# Substitutions in a minibinder against a Thermococcaceae nucleotidyl transferase domain protein

The target was a polymerase nucleotidyl transferase domain-containing protein from Thermococcaceae.

Target sequence: MKEKALEVFLKRIKEKFGDEVQEIIVFGSYARGESEEESDIDVMIVGNVPLEDVIDISTEVLLEYGELISPIIISPEEFRRRNDSFIQTIKEEGIRV

Starting minibinder: NVDLRLVRDTGEPSTAVKDGFRFKLKQTRNPQYPFPLVAFRDGGSRKLGVRYFADSATNDDVLRAVDEMIAELRQ

The two are predicted to dock like this:
């Protein structure tokens, strides 16, 4: 169920935004293989796209599949520039999809 | 009742049951909407709905959203 929800989310994001999304990175418990039934799927979207449109797609997927894709949006410039431990963890351990 | 102040102070989720639904408020690293509120049936694990709260939200905002979600889910 989580895998299908993620697949549908990614397809809709790419259909809506195309190349405006530079990359999408799954992180957190799902990426570590530690996901539980109530766990969200954490994603980072590297791109300059409106959060409200991304949340709308996340909400559609929640209603269809009962799974929450929890998005964080970061600009490509900020993703390159930031050096904090959170960003480094995503760069090192995140799953590019 | 869910407690946004407690979530901010501890980082731990806050849960409550109301009218047959279970609500889970938690903190994420999303800088615009760090506090998602997720609804389930009491005893269930399927997510039925979500509301997002900015860091500026009050607990009254969250409690109002609980009641709004209950009304929606009963339709």
């Amino acid at each position: 169920m989580k895998e299908k929800a993620l697949e549908v989310f990614l397809k809709r994001i790419k259909e809506k935004f195309g190349d405006e999304v530079q990359e999408i990175i799954v992180f957190g418990s799902y990426a570590r293989g530690e996901s539980e039934e109530e766990s969200d799927i954490d994603v980072m979207i590297v791109g300059n796209v409106p959060l409200e449109d991304v949340i709308d797609i996340s909400t559609e997927v929640l209603l269809e599949y009962g799974e929450l894709i929890s998005p964080i949006i970061i600009s490509p410039e900020e993703f390159r520039r930031r050096n904090d431990s959170f960003i480094q963890t995503i760069k090192e351990e995140g799953i590019r999809v | 009742n869910v407690d946004l102040r407690l979530v901010r102070d501890t980082g731990e989720p806050s849960t409550a049951v109301k009218d047959g639904f279970r609500f889970k408020l938690k903190q994420t690293r999303n800088p615009q909407y760090p506090f998602p509120l997720v609804a389930f049936r009491d005893g269930g694990s399927r997510k039925l709905g979500v509301r997002y709260f900015a860091d500026s939200a009050t607990n009254d905002d969250v409690l109002r959203a609980v009641d709004e979600m209950i009304a929606e889910l009963r339709q």

Every structure and outcome here was a computed prediction, with no experiment behind it.

## K47E

We began in a binder loop, reversing the charge of K47. This lysine lay against target L62, G66 and L68, hydrogen-bonded to the E38 backbone and formed a salt bridge with E67, although it also sat near the target's positive K2.

The variant underperformed badly in silico, and no reliable bound arrangement emerged. Glutamate's side chain probably could not supply the hydrogen bond and faced repulsion from nearby acids.

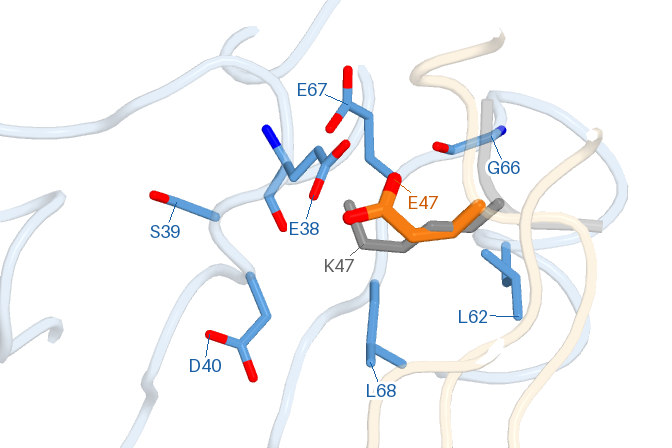
K47E, with the old side chain in gray, the new one in orange, and target residues including E38, L62, E67 and L68 in blue. Throughout, dashed lines are the polar contacts of just the one model drawn; the discussion ignores those that don't recur across predictions.

## G49W

Back on the starting design, tryptophan replaced G49, which only grazed target L62 from the binder's fourth strand.

The predicted loss was large, and the binder could not be placed with confidence. Perhaps the strand lay too close to the target to accommodate so big a ring.

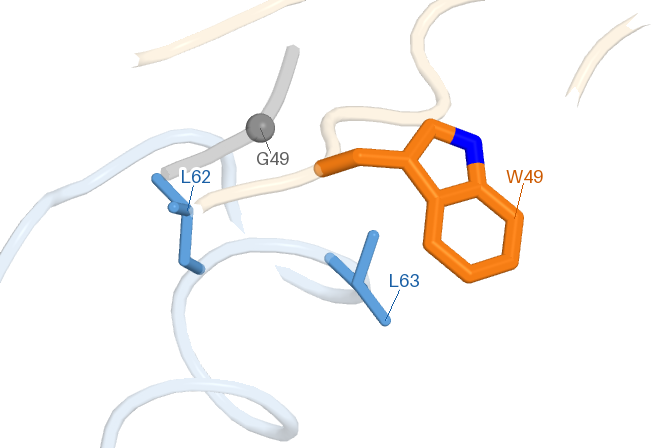
G49W beside target L62 and L63.

## R22L

On the binder's second strand, R22 formed a salt bridge with target E38. This variant put leucine there.

The substitution was predicted to be severely damaging. Leucine found no lasting partner, and binder F40 and S45 stopped resting against target E38 and E37, respectively. The salt bridge may have helped hold that acidic loop against the binder.

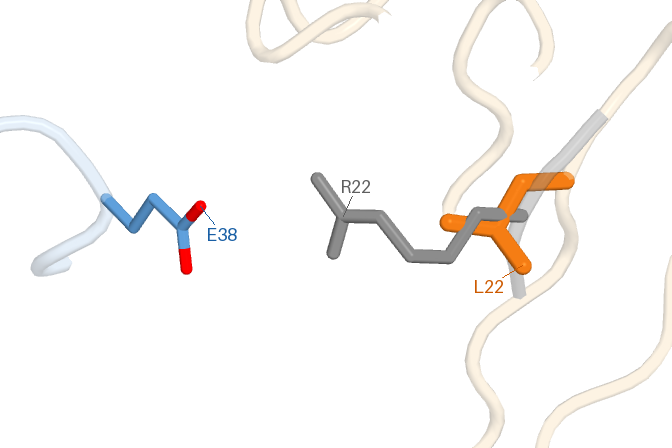
R22L with target E38.

## R46I

Isoleucine next replaced R46, a binder loop residue that hydrogen-bonded to the backbone of target E64 and leaned on Y65 and G66.

A large predicted loss followed, so the starting sequence remained the working design. I46 merely brushed target G66. A short, branched hydrocarbon presumably lacked both the reach and the polar tip needed here.

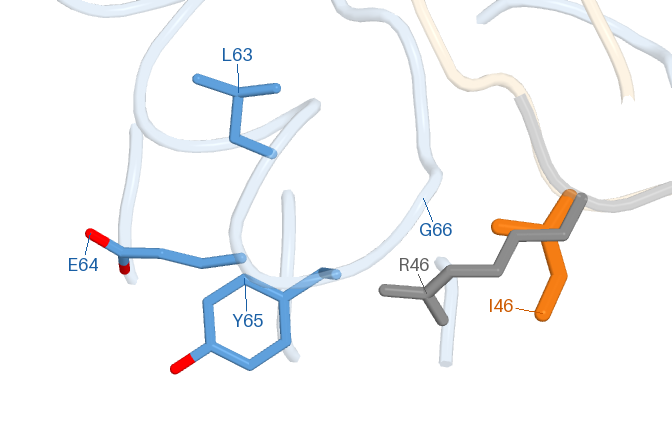
R46I near target L63, E64, Y65 and G66.

## G44E

In the same binder loop, G44 made only glancing contact with target E38. Here it became glutamate.

This variant outperformed the start in silico and became the working design. E44 still only skimmed target E38, so the contacts did not explain the gain. One possibility was that replacing flexible glycine steadied the loop.

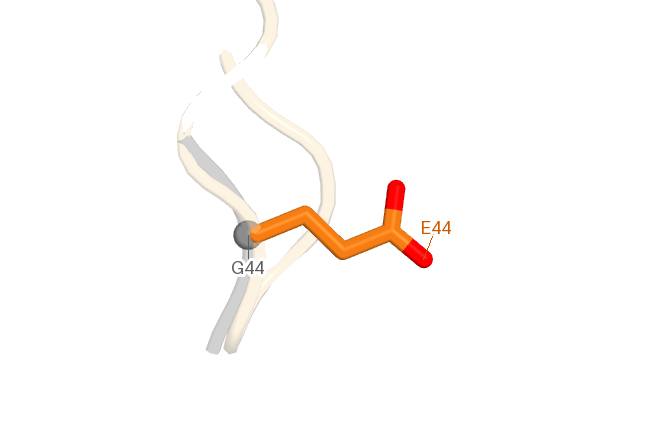
G44E, with no target residue near enough to be drawn.

## K47P

With G44E in place, proline replaced binder K47. The lysine now lay against target L62 and L68, hydrogen-bonded to the E38 backbone, and shared a backbone-to-backbone hydrogen bond with G66.

The variant underperformed the working design by a wide margin in silico. P47 touched target L62 and G66, and binder P31 picked up target I72, but both hydrogen bonds vanished. The likely cause was that proline has neither a backbone NH nor a side-chain donor.

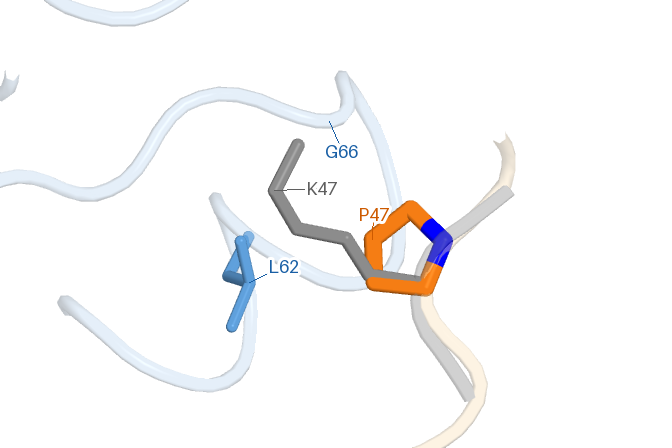
K47P near target L62 and G66, with the old binder laid onto the new pose.

## R46H

In the working design, R46 hydrogen-bonded to the target's E64 backbone and rested on G66. What did histidine do in its place?

It was predicted to be damaging. H46 kept the G66 contact without the hydrogen bond, probably for lack of reach. Farther away, binder N30 lost its bond to the target's P71 backbone and binder Y33 left target L51, while binder R29 and N30 gained contact with target I72 and L51, respectively.

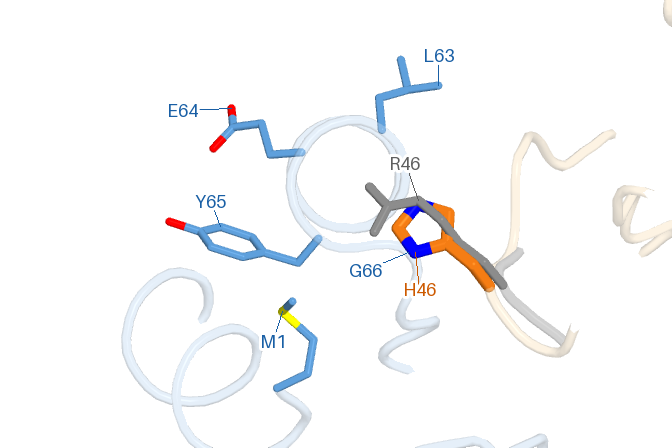
R46H with target residues including E64, Y65 and G66.

## R22K

This substitution exchanged binder R22, a salt-bridge partner of target E38, for lysine.

The result was a predicted loss. Yet K22 kept the salt bridge, binder R46 added a hydrogen bond to the target's L63 backbone, and binder K47 settled against target E67. The contacts offered no clear explanation, though arginine's broad guanidinium group may have held the carboxylate in better geometry.

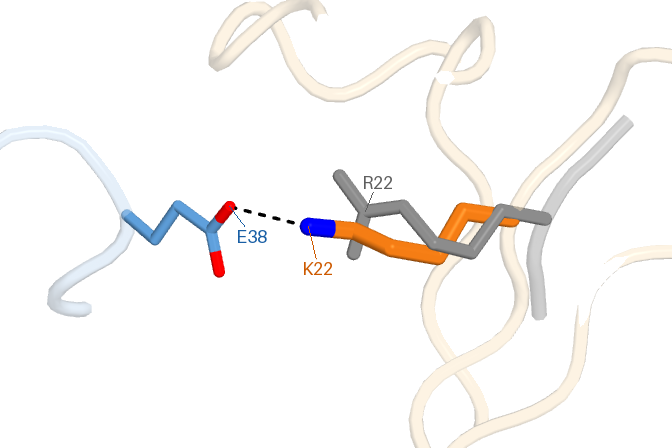
R22K alongside target E38.

## R46Y

Tyrosine then took the place of binder R46, which had been touching target G66 and bonding to the E64 backbone.

In silico, the variant underperformed heavily. Y46 lay against target Y65 and G66 and hydrogen-bonded to the G66 backbone, but the link to E64 was gone. Apparently a bulky ring bonding at a different spot could not stand in for it.

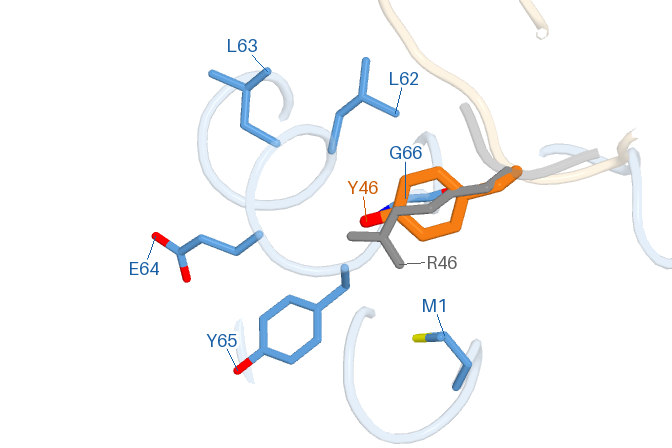
R46Y beside target M1 and the stretch from L62 to G66.

## K47L

Binder K47 combined nonpolar contact with target L62 and L68 with hydrogen bonds to the E38 and G66 backbones. This variant carried leucine there.

The substitution was predicted to be highly damaging, and it left no trustworthy model of the complex. Leucine was probably too short and branched to follow lysine's path, and it had no amine to offer target E38.

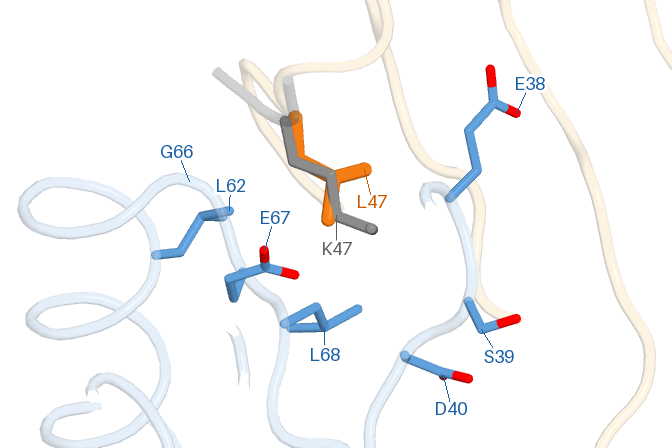
K47L among target residues including E38, L62, G66 and L68.

## K47M

Methionine came next at binder K47, where lysine ran past target L62 and L68 to the E38 backbone.

This brought a predicted loss, though a smaller one than leucine had. M47 kept the backbone bond with target G66 and nestled against E38, L62, G66, E67 and L68, while binder S45 gained a hydrogen bond to target E38. A long, unbranched chain seemed to preserve the fit without replacing lysine's bond to the E38 backbone.

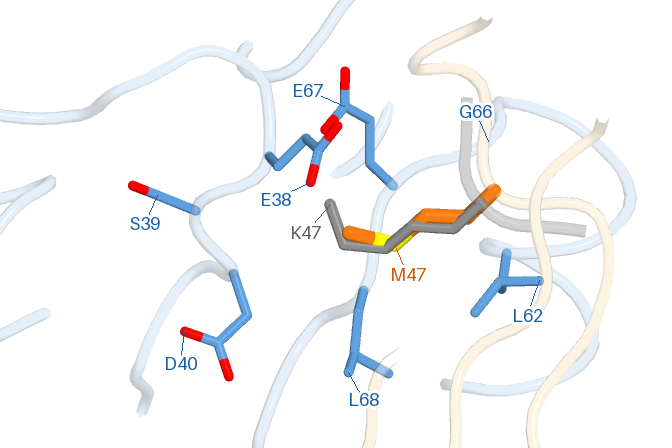
K47M with target residues including E38, L62, G66, E67 and L68.

## R46N

Asparagine replaced binder R46, the residue that lay over target G66 and bonded to the E64 backbone.

The variant underperformed in silico. N46 retained only a faint touch on target G66. Asparagine can donate hydrogen bonds, but it was presumably too short to deliver one to E64.

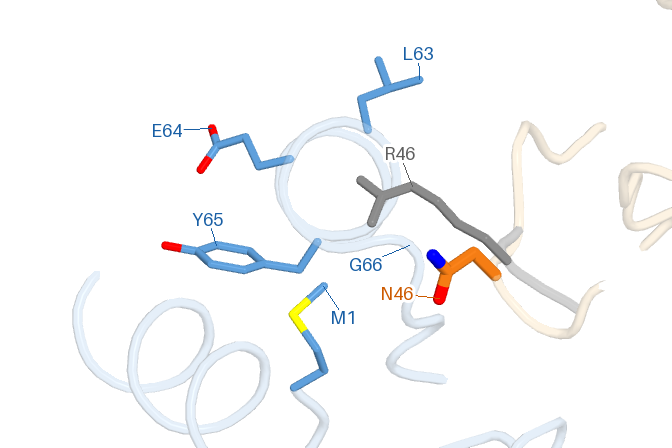
R46N near target M1 and the segment from L63 to G66.

## L48F

On the binder's fourth strand, L48 lightly brushed target L62 and L63. It was changed to phenylalanine.

That was predicted to be damaging. The ring engaged those leucines no more closely, although binder R46 gained contact with target Y65 and a hydrogen bond to its backbone. These contacts left the loss unexplained.

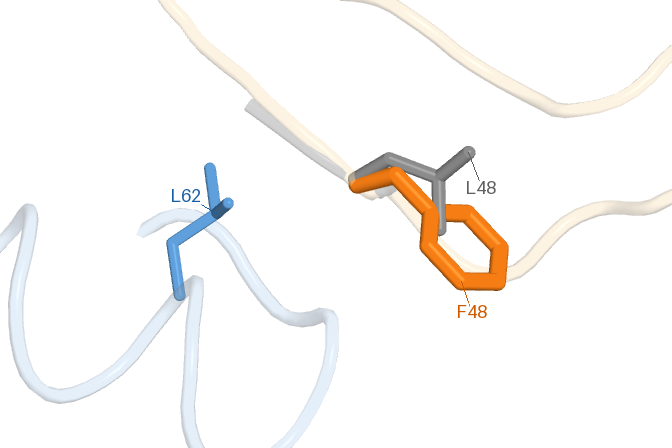
L48F next to target L62.

## K47A

Alanine trimmed binder K47, whose side chain had met target L62, L68 and the E38 backbone, to a methyl group.

The predicted loss was steep. A47 touched target L62 and G66 and kept the backbone bond with G66, but it reached neither L68 nor E38. This suggested that the backbone pairing was not enough without the long side chain.

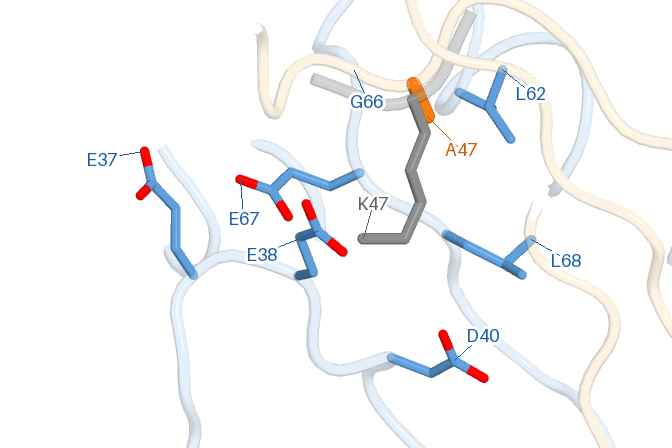
K47A amid target residues including E38, L62, G66 and L68.

## Y33S

In another binder loop, Y33 rested against L51 on a target helix. This variant substituted serine.

It underperformed the working design in silico. S33 had no persistent contact with the target, while binder R46 gained one with target Y65. Serine kept a hydroxyl, but the aromatic ring was probably needed to reach and cover the leucine.

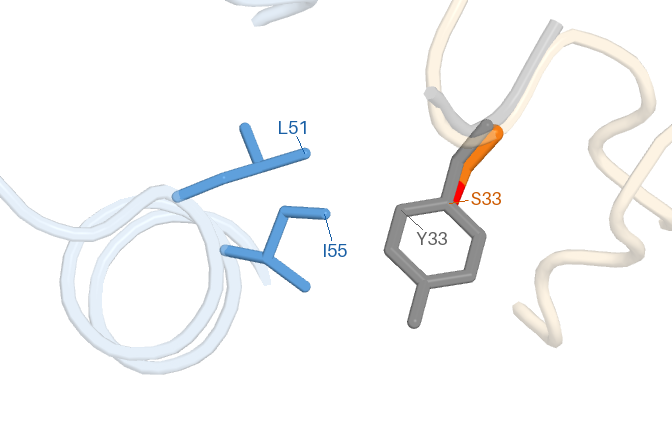
Y33S with target L51 and I55.

## Y52A

From the binder's fourth strand, Y52 leaned on I55 of that same target helix. It became alanine.

The substitution was predicted to be strongly damaging. A52 no longer engaged the target, though binder N30 now touched target I72 and binder Q32 bonded to the target's I73 backbone. Those additions seemingly could not make up for uncovering the nonpolar surface around I55.

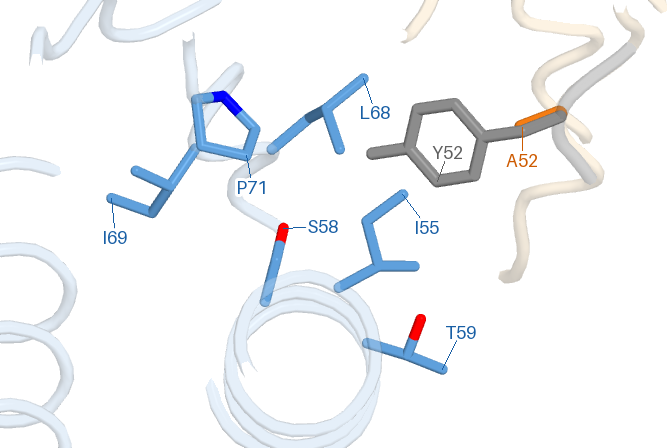
Y52A near target residues including I55, S58, T59 and P71.

## P36A

Alanine also replaced P36, which sat on the binder's third strand without any lasting contact with the target.

The result was a predicted gain, and P36A joined G44E in the working design. A36 had no steady partner either, but binder R29 gained contact with target F27, and binder N30 with target L51. Removing proline's backbone constraint may have let the preceding loop settle more snugly.

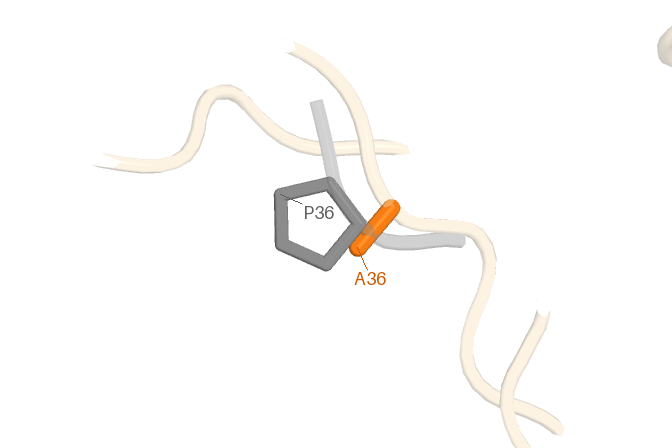
P36A, with no target residue close enough to appear.

## S45Y

Binder loop residue S45 touched target E37 and hydrogen-bonded to it. Tyrosine was tried there on the new working design.

It was predicted to be tolerated, performing about the same, and was not carried forward. Y45 lay against target E37 without the hydrogen bond, and binder K47 gained contact with target E67. Added packing may have offset the missing bond.

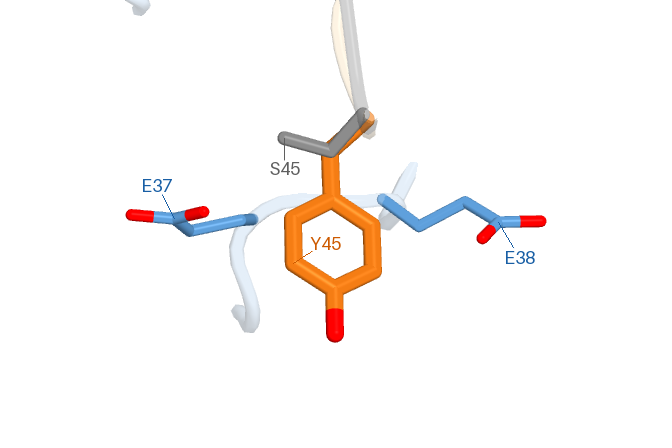
S45Y beside target E37 and E38.

## G44E+P36A

The best design overall was G44E+P36A, which far outperformed the start in silico and had a confidently predicted interface.

Final sequence: NVDLRLVRDTGEPSTAVKDGFRFKLKQTRNPQYPFALVAFRDGESRKLGVRYFADSATNDDVLRAVDEMIAELRQ

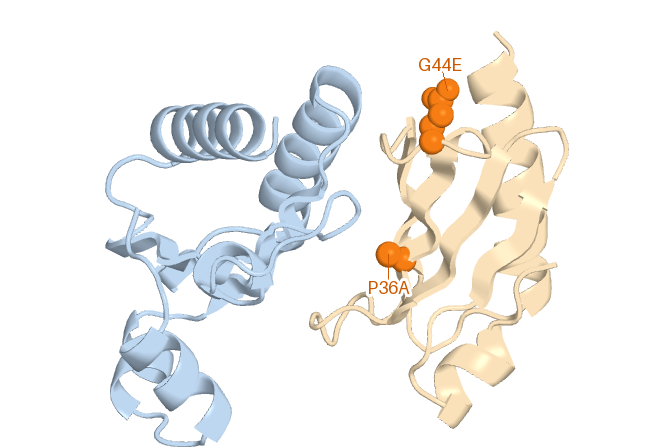
The final complex, with the target in pale blue, the binder in pale orange and the G44E+P36A side chains as orange spheres.

So what did this target want from a binder? Along its acidic loops and neighboring backbone, the predictions favored long, positive side chains. Binder R22 paired with target E38, binder R46 reached the target's E64 backbone, and binder K47 lay across target L62 and L68 while bonding to the E38 and G66 backbones. Every replacement tried at these positions was a predicted loss, even lysine for R22, so shape and reach appeared to matter alongside charge.

Against the target's helix, the predictions favored aromatic cover, with binder Y52 on target I55 and binder Y33 on target L51. In the final model, Y33 also touched target I55 and hydrogen-bonded to E52. Other modelled contacts were never tested by substitution: binder K26 formed a salt bridge with target D40, binder R29 met target F27, I72 and F86, and binder N30 bonded to the target's P71 backbone. Binder Q32, F40 and V50 rested on target L51, E38 and L62, respectively.

The predicted gains came from glutamate at binder position 44 and alanine at 36, which had little or no target contact and probably acted through the binder's own conformation. Position 45 accepted either serine or tyrosine. The predictions argued against putting bulky rings at binder positions 48 and 49, shrinking Y33 or Y52, and trading R22, R46 or K47 for shorter or uncharged side chains.